# A minibinder against a clostridial DUF1858 protein

The binder covered a largely hydrophobic surface on a DUF1858 domain-containing protein from Clostridia, where helices and a loop presented methionines and leucines alongside arginines and acidic residues. All structures and effects on binding described here came from a model that predicts structure, and none was measured in a laboratory.

Target sequence: MTGNLRERVVPLQITKDLSIMDVLRAYPQVRPVFIRHGMGCLECMGAMDETIASGARMHGLDLDQLLKDLNEAIKNRDQE

Starting binder, 77 residues: SRRRRIRRLFRKYRRPIMRIARKYRNSPRRMKRELKKYVILAVLMGEPTAQELGKSEDDISEAADIFLEMAREELNN

A model of the two together, with the target as the first chain:
Amino acid sequence: MTGNLRERVVPLQITKDLSIMDVLRAYPQVRPVFIRHGMGCLECMGAMDETIASGARMHGLDLDQLLKDLNEAIKNRDQE
Amino acid sequence: SRRRRIRRLFRKYRRPIMRIARKYRNSPRRMKRELKKYVILAVLMGEPTAQELGKSEDDISEAADIFLEMAREELNN
Repeated sequence: MTGNLRERVVPLQITKDLSIMDVLRAYPQVRPVFIRHGMGCLECMGAMDETIASGARMHGLDLDQLLKDLNEAIKNRDQE
Repeated sequence: SRRRRIRRLFRKYRRPIMRIARKYRNSPRRMKRELKKYVILAVLMGEPTAQELGKSEDDISEAADIFLEMAREELNN
């Protein structure tokens, strides 16, 4: 029996109200998606609990496309 | 030196770090907590110095302590 006593809850899909930091922790593979959309600038990111929706608004991004790309990035076969 | 590289990381991201520090200037415990979150974010976003310096919880906490010290010094000037 393996002890997974501190298994964190990992969201099954990425929604607009999730924290950017929590999503990066759960799915490191999404980092390139954030960079492609222009959210890779640490000098511009001063709010650690910022949601995906708020970050997209602050950077003038297409939230719907960002969410689509994020969810596609986590849908590789290893998630299922 | 590790301390010197942490100070360089602070100076590179001084603007967002000081924004955090000013927001929480009256609560050093919360200020450190938020600065620690910023170090974690830098590691997660692939900042090379942060990744080298923040490989463990203890390393991240040390960086946050130095950030706190430097930020509070700047707030008092």

Most of the starting contacts came from the binder's second helix, which lay against target Met21, Leu24, Arg25, Leu42 and Met48. The first helix touched the target loop at Leu42 and Glu43. Both chains had a methionine at position 45. Each step below was compared with the reference, meaning the best design up to that point.

Step 1. I40E made the binder more likely to bind, by the model, and was carried forward. Binder Ile40 had rested against target Met21 and Arg25. The glutamate kept the Met21 contact and formed a salt bridge with Arg25, so the gain probably came from giving that arginine a charged partner.

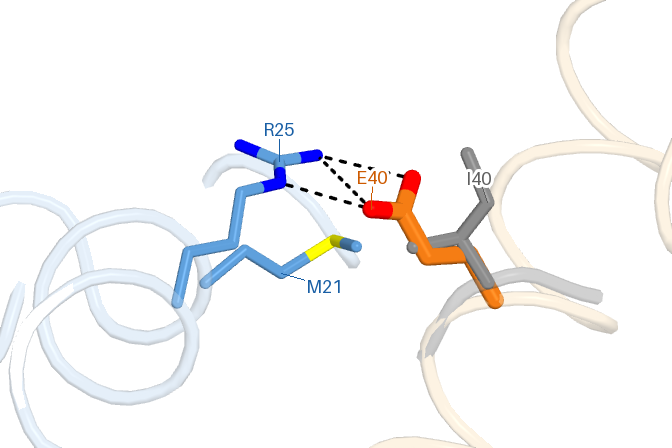
I40E beside target Met21 and Arg25, with the old side chain in gray, the new one in orange and target residues in blue. The close-ups each come from a single predicted structure, whose polar contacts are dashed; the discussion ignores those that don't recur across predictions.

Step 2. With M45Q, the model judged binding less likely, and the reference stood. Binder Met45 had packed against target Leu24 and Leu42. The variant could not be placed reliably, so its contacts were unknown, but a polar amide was plausibly a poor fit between two leucines.

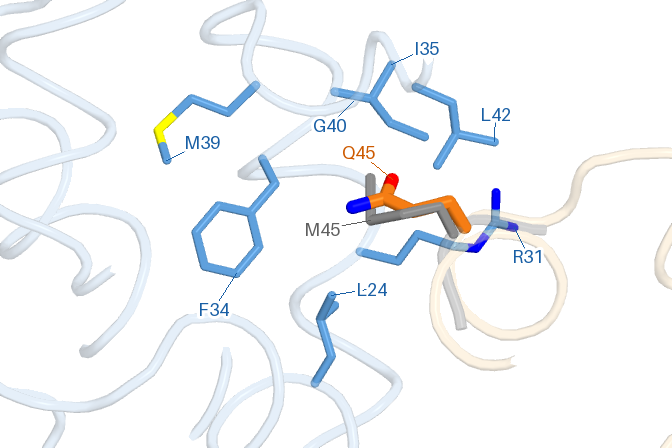
M45Q among target residues including Leu24, Arg31 and Leu42.

Step 3. L41Y raised the predicted likelihood of binding and gave a new reference. Binder Leu41 had touched target Met21, Leu42, Met45 and Met48, and the tyrosine kept all but Met45. Nearby, the backbone of binder Leu44 gained a hydrogen bond to target Arg31. The broad ring may have seated the helix better against the flexible methionines.

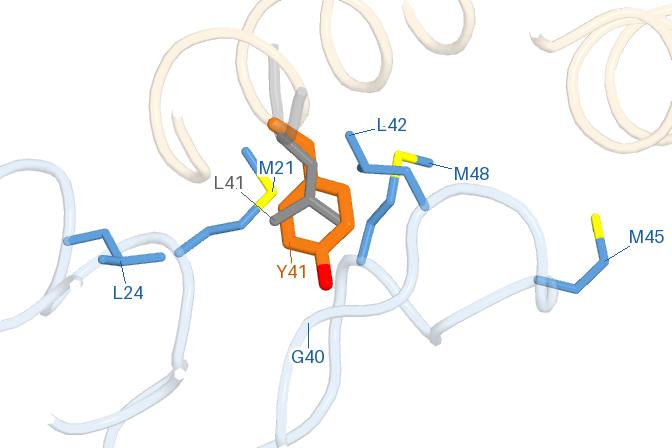
L41Y with target Met21, Leu42, Met45 and Met48 around it.

Step 4. K12N, K37H, Y38L and G46D together left the design far less likely to bind in the model, and were dropped. Binder Lys37 had lain across target Met21 and Met48 while pairing with Asp49. Binder Tyr38 had touched target Met48 and hydrogen-bonded to the Leu42 backbone. No dependable complex emerged. Since binder Lys12 and Gly46 had only grazed the target, the other two mutations were the likelier causes.

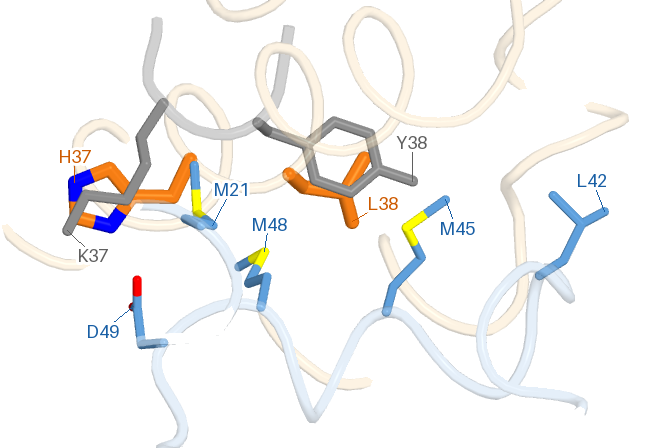
K37H and Y38L facing target Met21, Leu42, Met48 and Asp49.

Step 5. After M45T, binding was predicted to be far less likely, so the methionine stayed. In this reference it reached target Leu24 and Gly40, whereas the variant had no well-defined position on the target. Threonine, being short, polar and branched near the backbone, probably could not fill the same space.

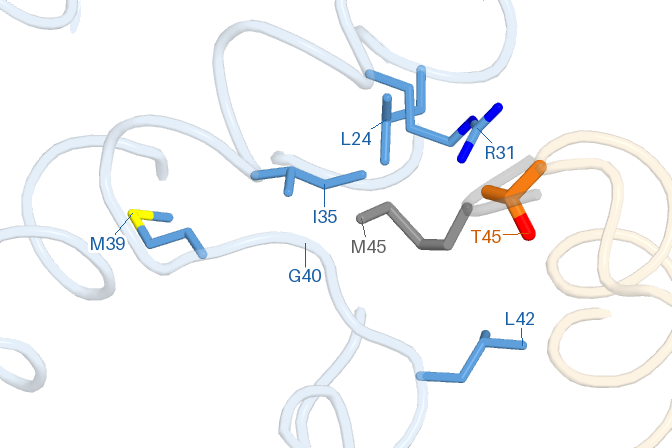
M45T near target Leu24, Gly40 and Leu42.

Step 6. V43W left the modelled chance of binding about the same and was not kept. Binder Val43 had made no consistent contact, and even tryptophan only brushed target Arg31. The position seemed to lie outside the interface proper, where added bulk had little to act on.

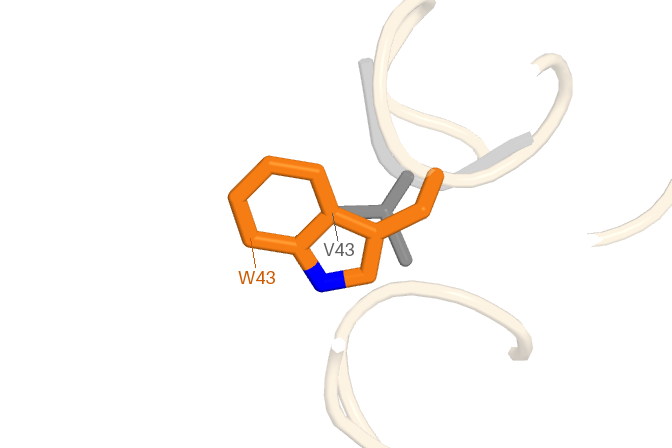
V43W, with no target residue close enough to be drawn.

Step 7. The pair K37V and L44Q was far less likely to bind, by the model, and was discarded. Binder Leu44 had covered target Met21, Leu24 and Arg25, and binder Lys37 had supplied a salt bridge to target Asp49. The variant's placement was uncertain. Valine could not form that bridge, and glutamine brought polarity to a greasy patch, so either or both could have been responsible.

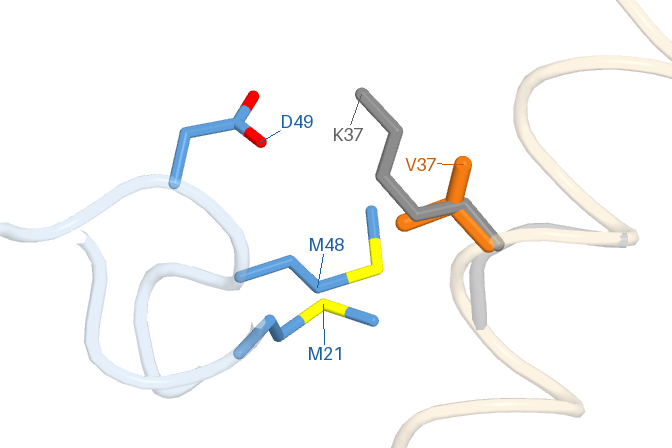
K37V overlaid on the reference pose, with target Met21, Met48 and Asp49.

Step 8. E40I, Y41L, Q51I and A63I sharply lowered the predicted chance of binding, and the reference was unchanged. The first two restored starting residues: binder Ile40 touched target Met21 without the Arg25 salt bridge, and binder Leu41 exchanged target Met21 for target Met45. Binder position 51 lost a glancing contact with target Arg31, and position 63 had no steady contact in either form. The reversions fitted steps 1 and 3, although the other mutations may have contributed.

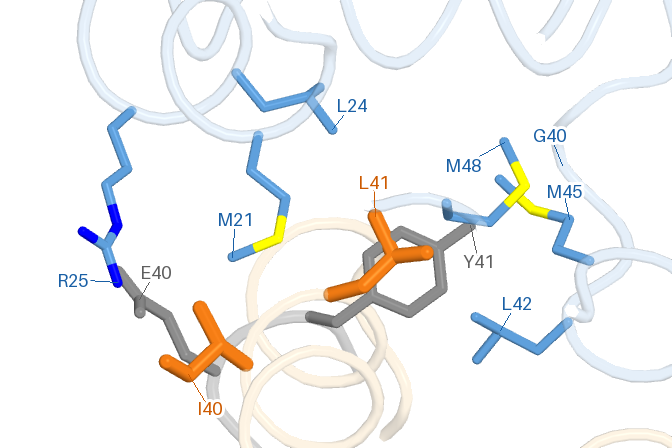
Y41L and E40I opposite target Met21, Arg25, Leu42, Met45 and Met48.

Step 9. Combining P16D with Y38Q made binding far less likely in the prediction, and neither was retained. Binder Pro16 had leaned on target Met45, while binder Tyr38 had engaged target Met48 and the Leu42 backbone. The model found no convincing arrangement for the variant. Loss of the ring was one possible cause, and an aspartate near target Glu43 was another.

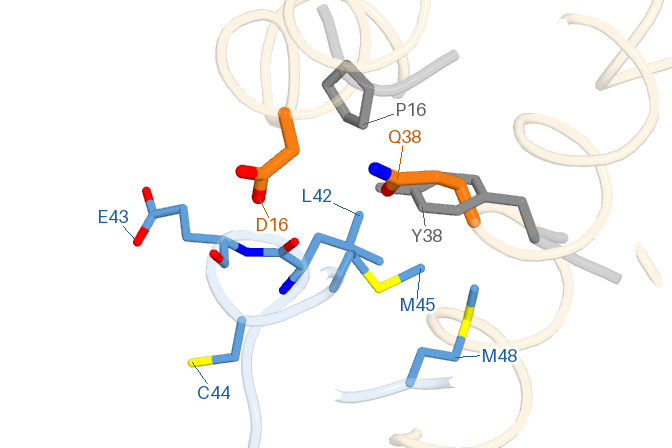
P16D and Y38Q alongside target Leu42, Glu43, Met45 and Met48.

Step 10. A42E was far less likely to bind, according to the model, and was set aside. Binder Ala42 had sat against target Leu42. The variant gave no trustworthy structure of the complex, but the result suggested that this spot had little tolerance for a larger, charged side chain.

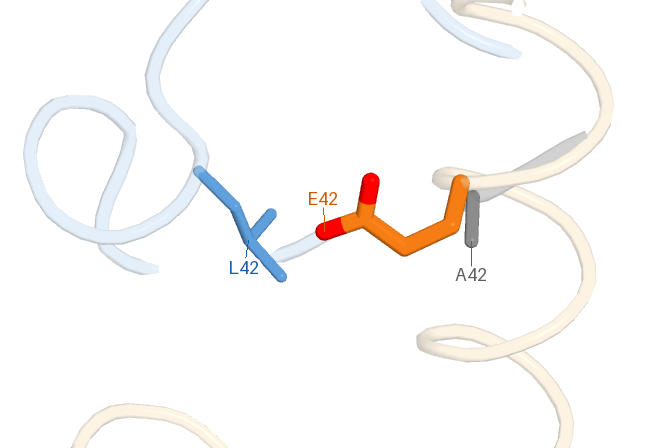
A42E next to target Leu42.

Step 11. For P16F, E40D, M45L and G46E, the computed likelihood of binding fell steeply, and the reference held. Binder Glu40 had paired with target Arg25, binder Met45 had reached target Leu24 and Gly40, and binder Pro16 had touched target Met45. Shorter side chains at 40 and 45 might have fallen short of their partners, but with four mutations and no reliable placement the cause stayed open.

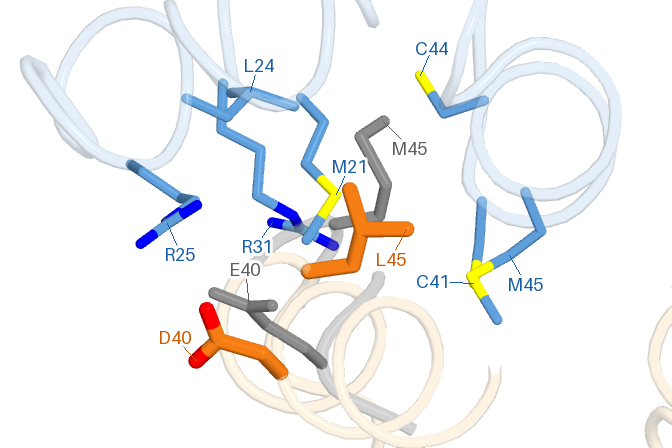
M45L and E40D with target residues including Met21, Leu24, Arg25 and Arg31.

Step 12. R19I, K37I, Y41V and M45Q produced a design the model found far less likely to bind, and it went no further. Binder Arg19 had lain against target Met45, and the other three residues had together covered target Met21, Leu24, Leu42 and Met48. The new contacts could not be determined. Lost hydrophobic coverage and the missing bridge to target Asp49 were both reasonable explanations.

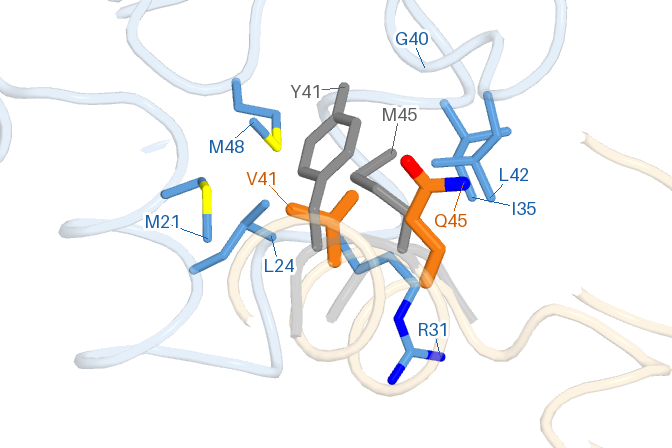
Y41V and M45Q overlaid on the reference pose, with target Met21, Leu24, Leu42 and Met48.

Step 13. With R7E and E34R, the design became more likely to bind, by the model, and both entered the reference. Binder Glu34 had put a negative charge close to target Asp49, and arginine replaced that pairing with a salt bridge. Binder Ile20 also gained contact with target Met45. Binder position 7 had no steady contact before or after, so E34R was the probable source of the gain, though it was not tried alone.

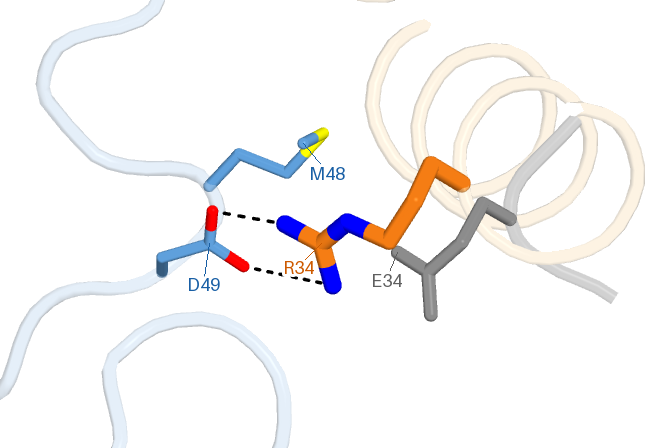
E34R beside target Met48 and Asp49.

Step 14. P16V, K55R, E57D and D59E increased the predicted chance of binding, and all four were carried forward. Binder Val16 touched target Glu43 and Met45 just as proline had, and the other positions made no lasting contact. The contacts did not explain the improvement, although removing a proline may have steadied the first helix.

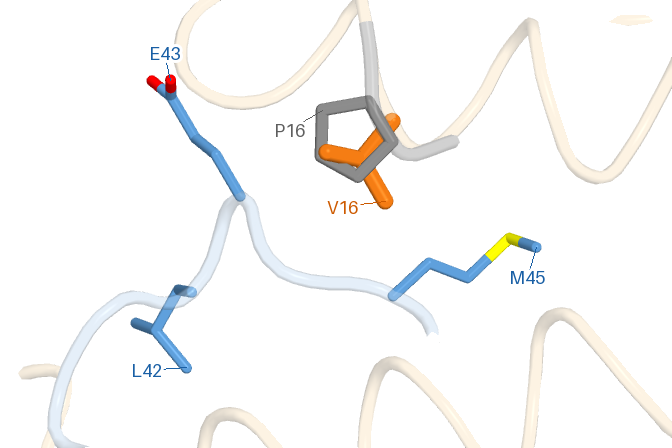
P16V near target Leu42, Glu43 and Met45.

Step 15. R19N, K37N, M45I and Q51H made modelled binding far less likely and were not adopted. Binder Asn19 lost the contact with target Met45, and binder Asn37 only skimmed the surface, with no bridge to target Asp49. Binder Ile45 kept target Leu24 but traded Leu42 for Phe34, while binder His51 lost a faint contact with target Arg31. Several losses probably added up.

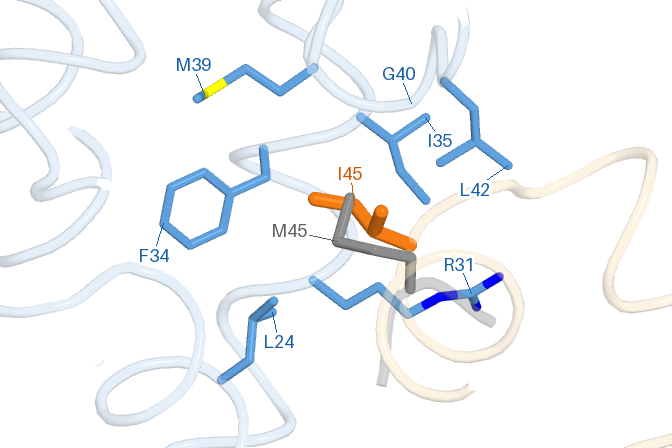
M45I among target residues including Leu24, Phe34 and Leu42.

Step 16. V16Y with L44I was far less likely to bind in the model's estimate, leaving the reference in place. Binder Tyr16 still touched target Glu43 and Met45, and binder Tyr38 gained contact with that methionine. Binder Ile44 kept target Leu24, Arg25 and the backbone hydrogen bond to Arg31, but lost Met21. These modest changes hardly accounted for so large a drop; bulk at 16 or altered branching at 44 may have strained the fit.

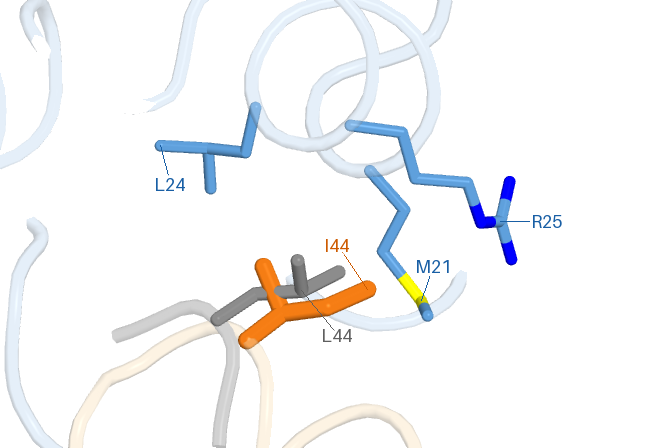
L44I facing target Met21, Leu24 and Arg25.

The best design overall came from step 14 and carried R7E, P16V, E34R, I40E, L41Y, K55R, E57D and D59E. By the model, it was far more likely to bind than the starting binder, and its interface was predicted with confidence.

Final binder: SRRRRIERLFRKYRRVIMRIARKYRNSPRRMKRRLKKYVEYAVLMGEPTAQELGRSDDEISEAADIFLEMAREELNN

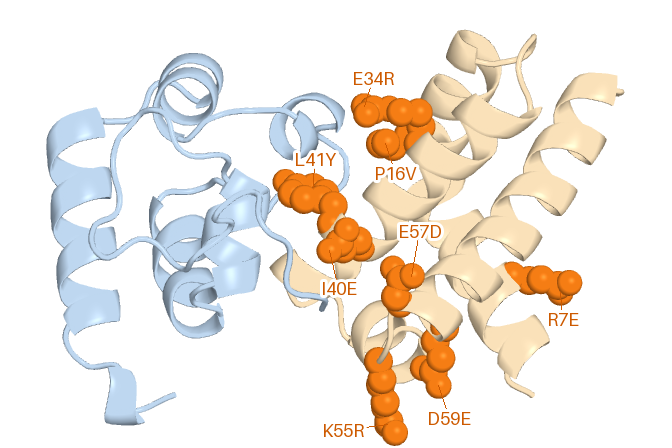
The final complex, with the target in pale blue, the binder in pale orange and side chains that differ from the start as orange spheres.

The predictions favored a helix with a hydrophobic center. On the binder, that meant aromatic Tyr41 over target Met21, Leu42 and Met48, a leucine at 44 against target Met21 and Leu24, a long, unbranched methionine at 45 between target Leu24 and Leu42, and a small alanine at 42. Binder Tyr38 added packing and a hydrogen bond to the target loop. From the binder's first helix, Tyr13, Val16, Arg19 and Ile20 together covered target Leu42, Glu43 and Met45.

Around that center, the model preferred long side chains of complementary charge: binder Glu40 for target Arg25, and binder Lys37 and probably Arg34 for target Asp49. The clearest things to avoid were polar residues at binder position 45 and glutamate at 42, while extra bulk at 43 brought no predicted benefit. Every replacement of binder Lys37, Tyr38 or Leu44 also fared poorly, but always alongside other mutations, so the case for keeping each was less direct.